# Shaping a minibinder against ribosomal protein uS17

An aspartate on a loop stands out at this site on the small ribosomal subunit protein uS17. Around it lie more acidic side chains, several valines, and glycines that leave the backbone accessible. A helical minibinder of 78 residues is modelled against this surface. All structures here, and all verdicts on whether a change helps, harms or maintains binding, come from computation rather than measurement.

Target sequence: MAIGLDVPQPPEPDDPEAYDYEKCPFYGSLSVRGQTLEGTVVSTDMAKTVIVEREYDVFVPKYDRYMKRRSRIPAHVPGVLDDVAVGDEVTIAETRPLSKTKSHVVVEIIGGDE

Starting binder: DLERLREIRRLVLEYIRNRSQSVYERLKERLVRLLREIPEEDYYDIKRIIADEVGRRYGERERRIALRFVRRMIRAAQ

Here is the predicted structure of the unmutated complex.
């Protein structure tokens, strides 16, 4: 329900004066598209960025069947979701370009409120 | 089985200290095997005990990370 998506609203930032509102869809001005993707976090090595891996099926005509492919998508981490870690399942949404290779933002850590 | 609980705890603490993909994959393989040897009735307590200890050592952020990690390992073991 938050931000026009079926995701929970995270708690407000601990330090609102230091918070990066420009890159937050929940408490700031960052717009997200309604199309989202789910995947698994495989890296948190970069500041405020996770690498999200998705597995999907691709039809391969030579073998007349679906085969599994994997892709990796960099996504921005808003400060209110900064406890995301390798192995977490996440929902990401497309945004305006935030950097040369980053045009997605994490909008949910799946199972994080249980 | 205290020896298995101690090993599970040690592996979770290692994950909290080093959350790289290679560490995660190695720890997942071993944790799943250990958890399959634990009665399912004990999973709730194991999860709570370990997350609480992580919280005391590192803080609430790490407690949440540990809780999700252990929950995920339990689901993988089942």

Each round makes one replacement in the binder and compares it with the reference, the best design so far. The first reference is the starting binder.

## Round 1: Y24D

Binder Y24, on helix 2, rests against the target's V86 and G87. Can aspartate take its place?

Result: Y24D is predicted to impair binding severely, and the complex can no longer be modelled reliably. A short, charged side chain probably cannot cover the valine and glycine as a flat ring does.

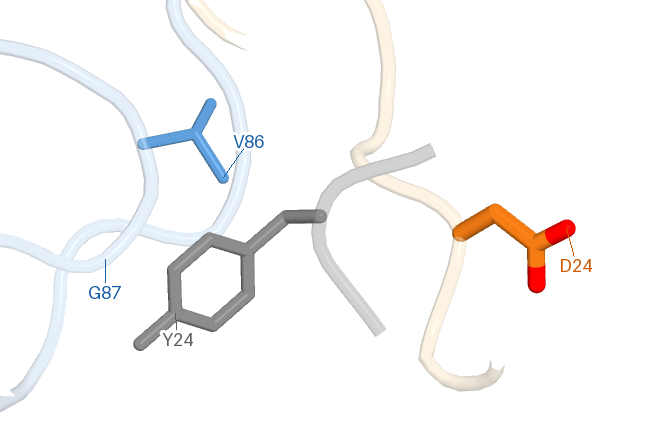
Y24D beside target V86 and G87, with the old side chain in gray, the new one in orange and target residues in blue. Only one of the repeated predictions is pictured each time, with dashes for its possible hydrogen bonds; the description keeps to bonds found in a majority of the models.

## Round 2: Y24L

Leucine is nonpolar, like the target's V86. What happens when it replaces the tyrosine lying over V86 and G87?

Result: The calculation strongly disfavors Y24L and leaves the binder's placement uncertain. Hydrophobicity alone seems insufficient, which suggests that tyrosine's shape or reach matters.

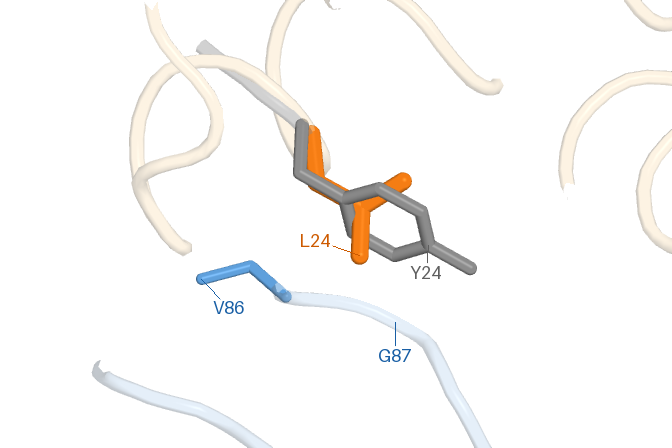
Y24L with target V86 and G87.

## Round 3: R19I

R19 sits in a binder loop and only grazes the target's A85 and V86. Does isoleucine suit these nonpolar neighbors?

Result: R19I is predicted to be highly deleterious, with no dependable binding geometry. Arginine's faint contacts do not explain so large an effect.

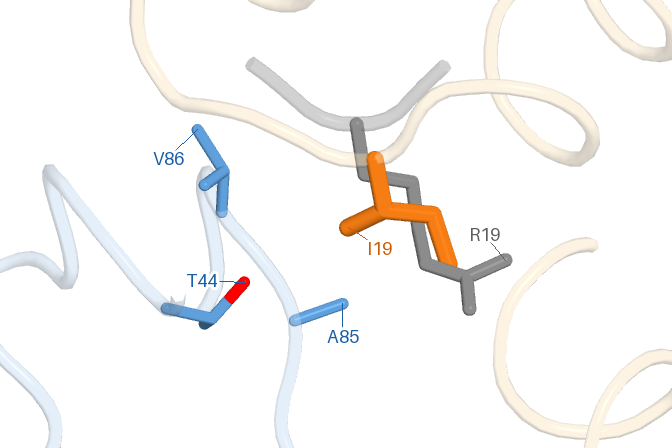
R19I near target T44, A85 and V86.

## Round 4: R68F

From binder helix 4, R68 forms salt bridges with target D83 and D88, hydrogen-bonds to the D83 backbone, and lies against D88, I109 and G112. How does phenylalanine fare here?

Result: R68F is computed to be very unfavorable, and no trustworthy complex emerges. The ring could offer packing, but the charge and hydrogen-bond donors that suit these aspartates are gone, a likely cause.

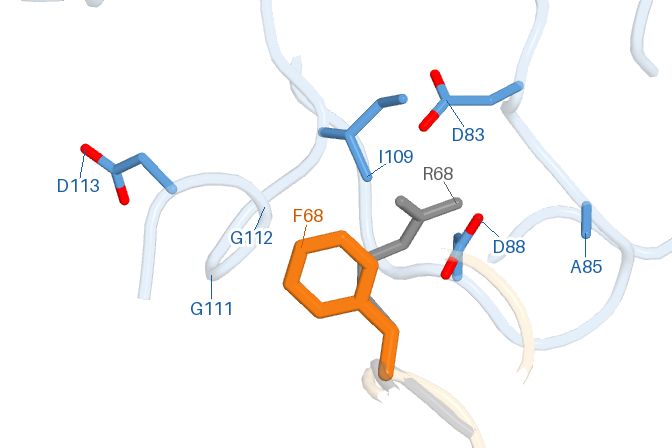
R68F among target D83, D88, I109 and G112.

## Round 5: R71K

Binder R71, also on helix 4, hydrogen-bonds to the backbone of target G111 and E114, and meets E114 through packing and a salt bridge. What does lysine do?

Result: R71K is predicted to be neutral, so the reference stays. K71 bonds to the backbone of G111 and D113 and gives up E114, suggesting that this salt bridge is dispensable.

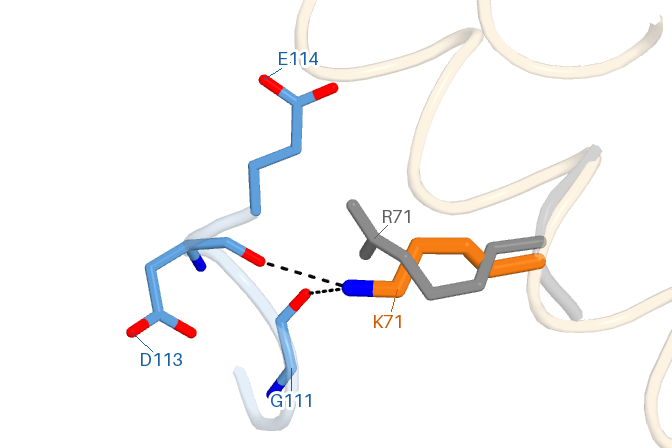
R71K with target G111, D113 and E114.

## Round 6: R72N

On helix 4, binder R72 hydrogen-bonds to the backbone of target G87, presses against G87 and D88, and forms a salt bridge with D88. How does the shorter, uncharged asparagine compare?

Result: R72N is predicted to improve binding and becomes the reference. N72 keeps only the G87 hydrogen bond. Elsewhere, binder I65 eases off target A85, and binder R71 loses its bond to G111. These losses do not explain the gain, though a compact amide may make the G87 bond with less cost in side-chain freedom.

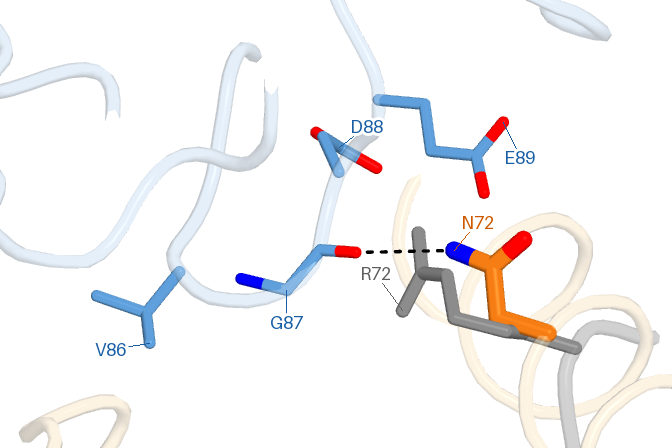
R72N alongside target G87 and D88.

## Round 7: Y24K

With N72 in place, lysine replaces the binder tyrosine that covers target V86 and G87. Can its long hydrocarbon stem serve the same purpose?

Result: Y24K is predicted to impair binding greatly, and the model finds no convincing fit. A flexible chain with a charged tip is probably a poor substitute for a broad, rigid ring.

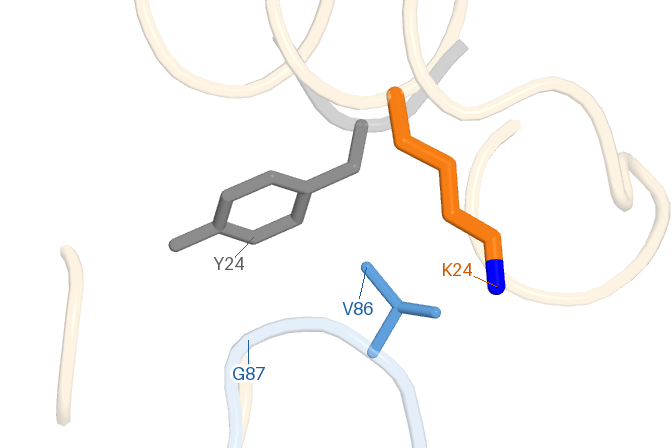
Y24K next to target V86 and G87.

## Round 8: R61Y

Binder R61, on helix 4, hydrogen-bonds to the backbone of target D82 and leans on D83. Is tyrosine, which can also pack and donate a hydrogen bond, a match for it?

Result: The calculation heavily disfavors R61Y, leaving the docking in doubt. A bulky, uncharged ring may be ill suited to this acidic loop.

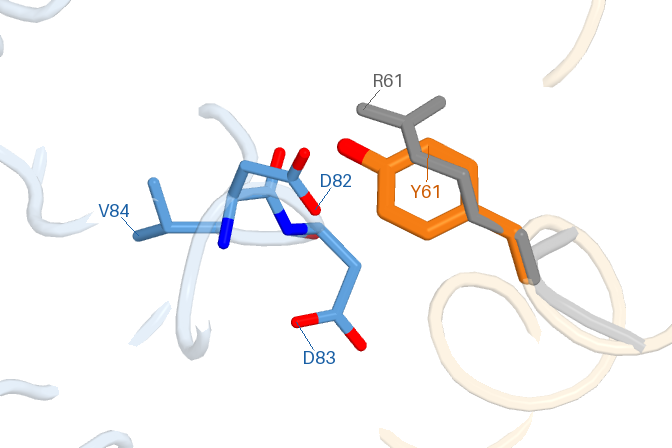
R61Y at target D82, D83 and V84.

## Round 9: R71D

In the current reference, binder R71 hydrogen-bonds to the backbone of target I110. What follows when aspartate reverses its charge?

Result: R71D is computed to be favorable and joins N72 in the new reference. D71 bonds to the backbone of target G112. New contacts also appear elsewhere: binder Q21 meets target V86, Y44 meets E114, and K47 hydrogen-bonds to the D113 backbone. The short side chain may let the target's tail settle differently against the binder, outweighing any repulsion from its acids.

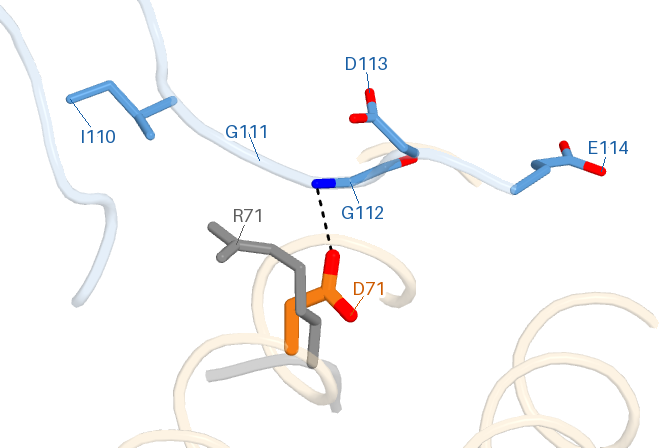
R71D along target residues I110 to E114.

## Round 10: Y24E

Glutamate reaches farther than aspartate. Can it stand in for binder Y24 against target V86 and G87?

Result: Y24E is predicted to be strongly deleterious, and the binding mode is unresolved. Acidic, basic and aliphatic replacements all fare badly, pointing to a preference for tyrosine's aromatic face.

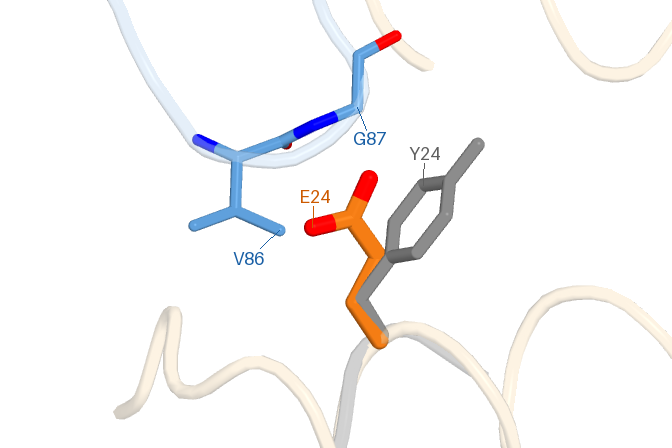
Y24E facing target V86 and G87.

## Round 11: R61H

Binder R61 now has a salt bridge to target D82, besides its D82 backbone bond and its packing on D83. What about histidine, a smaller ring than tyrosine?

Result: R61H is predicted to impair binding. H61 still touches D83 but lets go of D82, and binder Q21 loses target V86. Histidine is shorter than arginine and mostly uncharged, so it probably complements the acidic loop less well.

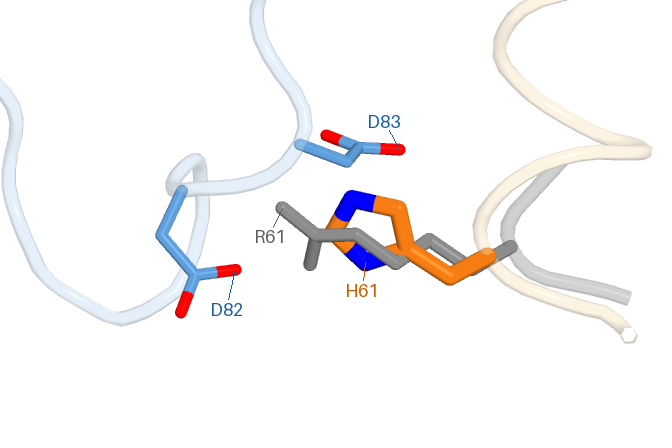
R61H with target D82 and D83.

## Round 12: R61K

Lysine shares arginine's charge but has a different tip. How does it perform where binder R61 engages target D82 and D83?

Result: The calculation rates R61K as neutral, and the reference keeps arginine. K61 touches only D83, while binder I65 regains target A85. Lysine gives up the D82 bonds just as histidine does, so a flexible, positive side chain seems to matter more than those particular bonds.

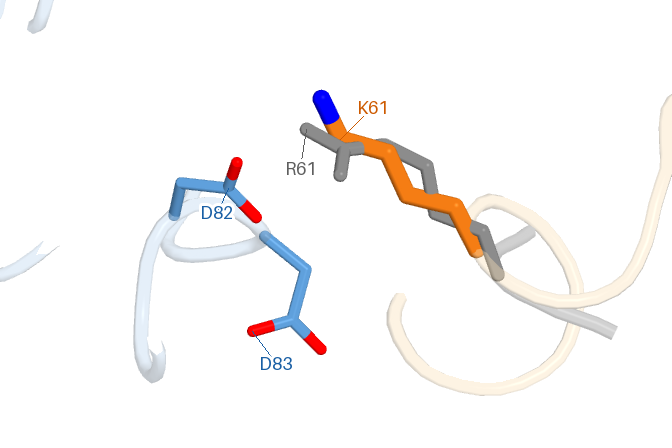
R61K with target D82 and D83.

## Round 13: I65N

Binder I65, on helix 4, just brushes target D83 and A85. Is there a place here for polar asparagine?

Result: I65N is computed to be highly unfavorable. N65 retains only a faint touch on D83. So small a change in contacts hardly explains the outcome; isoleucine may support the binder's helix or shield the neighboring salt bridges from water.

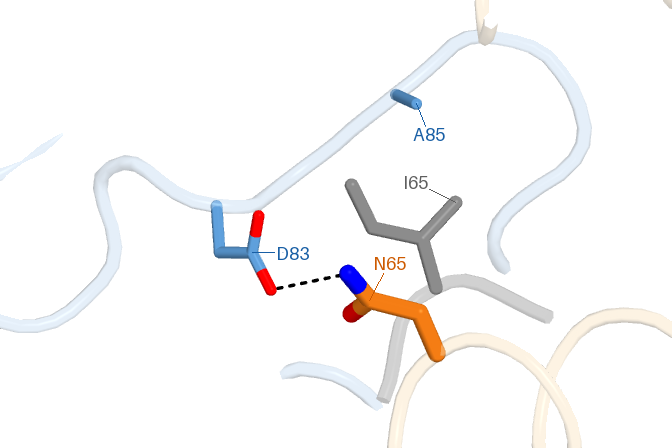
I65N near target D83 and A85.

## Round 14: R19F

The binder's loop residue R19 still skims target A85 and V86. What does phenylalanine make of this position?

Result: R19F is predicted to be deleterious. F19 packs against A85, as does binder I65, but binder Q21 loses V86 and R61 loses its salt bridge to D82. Both hydrophobic replacements at position 19 fall short, so arginine may help in a way its direct contacts do not show.

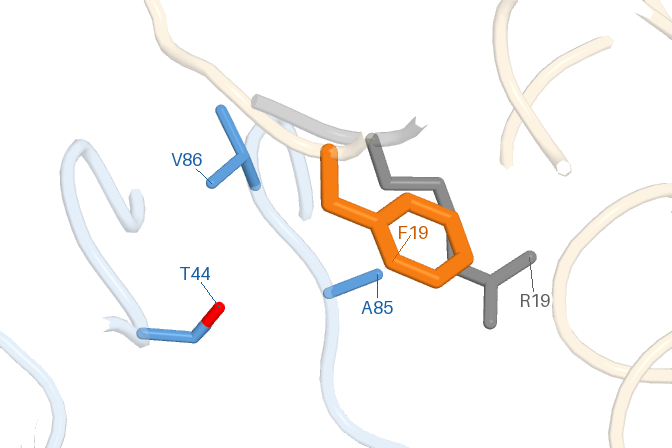
R19F near target T44, A85 and V86.

## Round 15: R68N

Binder R68 still bridges target D83 and D88, bonds to the D83 backbone, and lies along I109, G111 and G112. Can asparagine do here what it does at position 72?

Result: R68N is predicted to impair binding drastically, with no credible arrangement of the partners. Asparagine can donate hydrogen bonds but, like phenylalanine, lacks the charge and reach that seem necessary to span the aspartates.

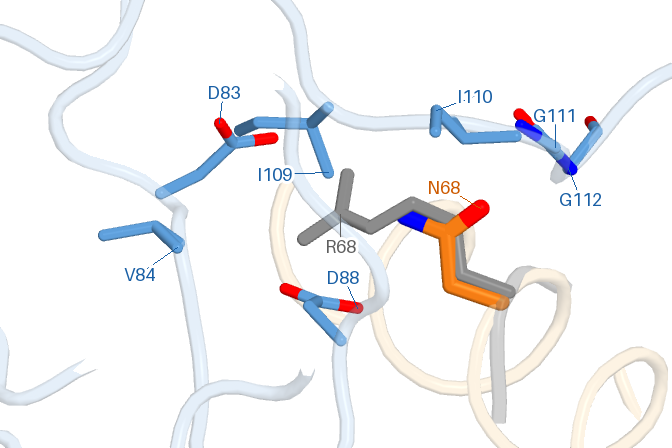
R68N among target D83, D88, I109, G111 and G112.

## Round 16: N72Q

Binder N72 hydrogen-bonds to the backbone of target G87. What changes when glutamine extends the same amide by one carbon?

Result: N72Q is sharply disfavored by the calculation. Q72 keeps the bond, packs against G87 and adds a hydrogen bond to target D88, yet binder L67 and D71 both lose target G112. The extra length may disturb the fit against the tail, so local gains come at a cost elsewhere.

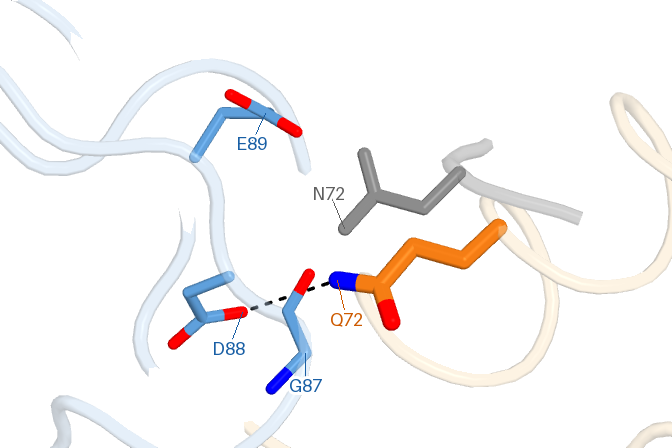
N72Q with target G87, D88 and E89.

## Round 17: N72D

Aspartate has nearly the shape of asparagine. Can it replace binder N72 against the backbone of target G87?

Result: N72D is computed to be very unfavorable, and the predicted complex becomes unreliable. Unlike the other side chains tried here, aspartate cannot donate a hydrogen bond to G87, and its charge is probably repelled by target D88.

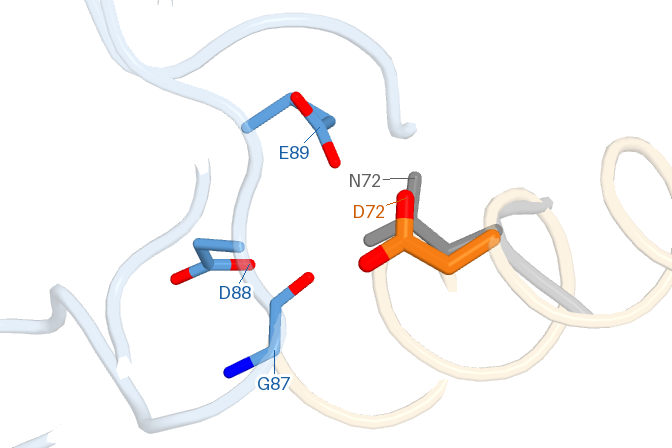
N72D with target G87, D88 and E89.

## Round 18: R63P

Binder R63, on helix 4, forms a salt bridge with target E114. What effect does proline have?

Result: R63P is predicted to be severely deleterious, and the binder cannot be placed with assurance. Proline removes the charge and probably also distorts the helix that carries much of the interface; this round cannot separate those effects.

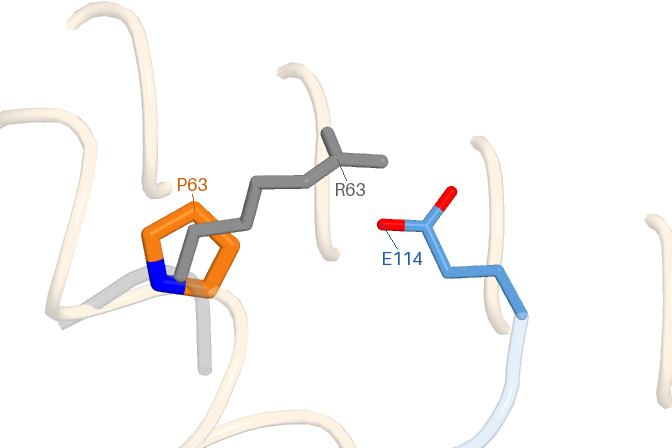
R63P with target E114.

## What this target wants

The best design carries R72N and R71D. It is predicted to bind far better than the start, and its interface is modelled with confidence.

Final binder: DLERLREIRRLVLEYIRNRSQSVYERLKERLVRLLREIPEEDYYDIKRIIADEVGRRYGERERRIALRFVDNMIRAAQ

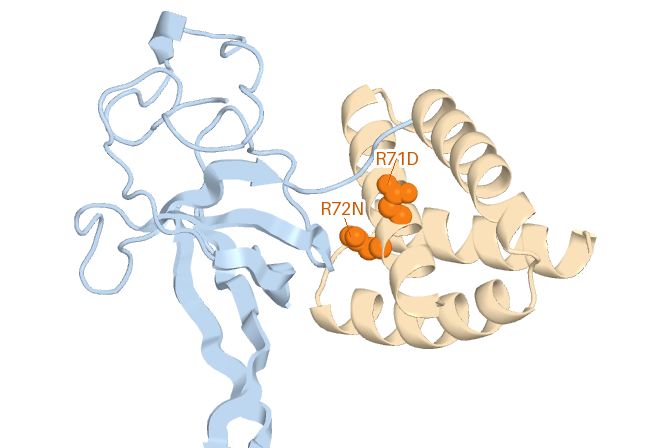
The final complex, with the target in pale blue, the binder in pale orange and the side chains that differ from the start as orange spheres.

The predictions favor positive charge facing the target's acidic loop: arginine at binder position 68, spanning D83 and D88, and arginine or lysine at 61. They also favor tyrosine at 24 over target V86 and G87, and keeping I65 and R19 despite their light contacts. Binder Y15, Q21 and R64 add contacts in the model but go untested.

Near the target's glycines, the calculation prefers short polar side chains that bond to backbone: asparagine at 72 for G87 and aspartate at 71 for G112. It disfavors aspartate or glutamine at 72, rings at 61, uncharged residues at 68, hydrophobic residues at 19, charged or aliphatic residues at 24, and proline at 63 in helix 4.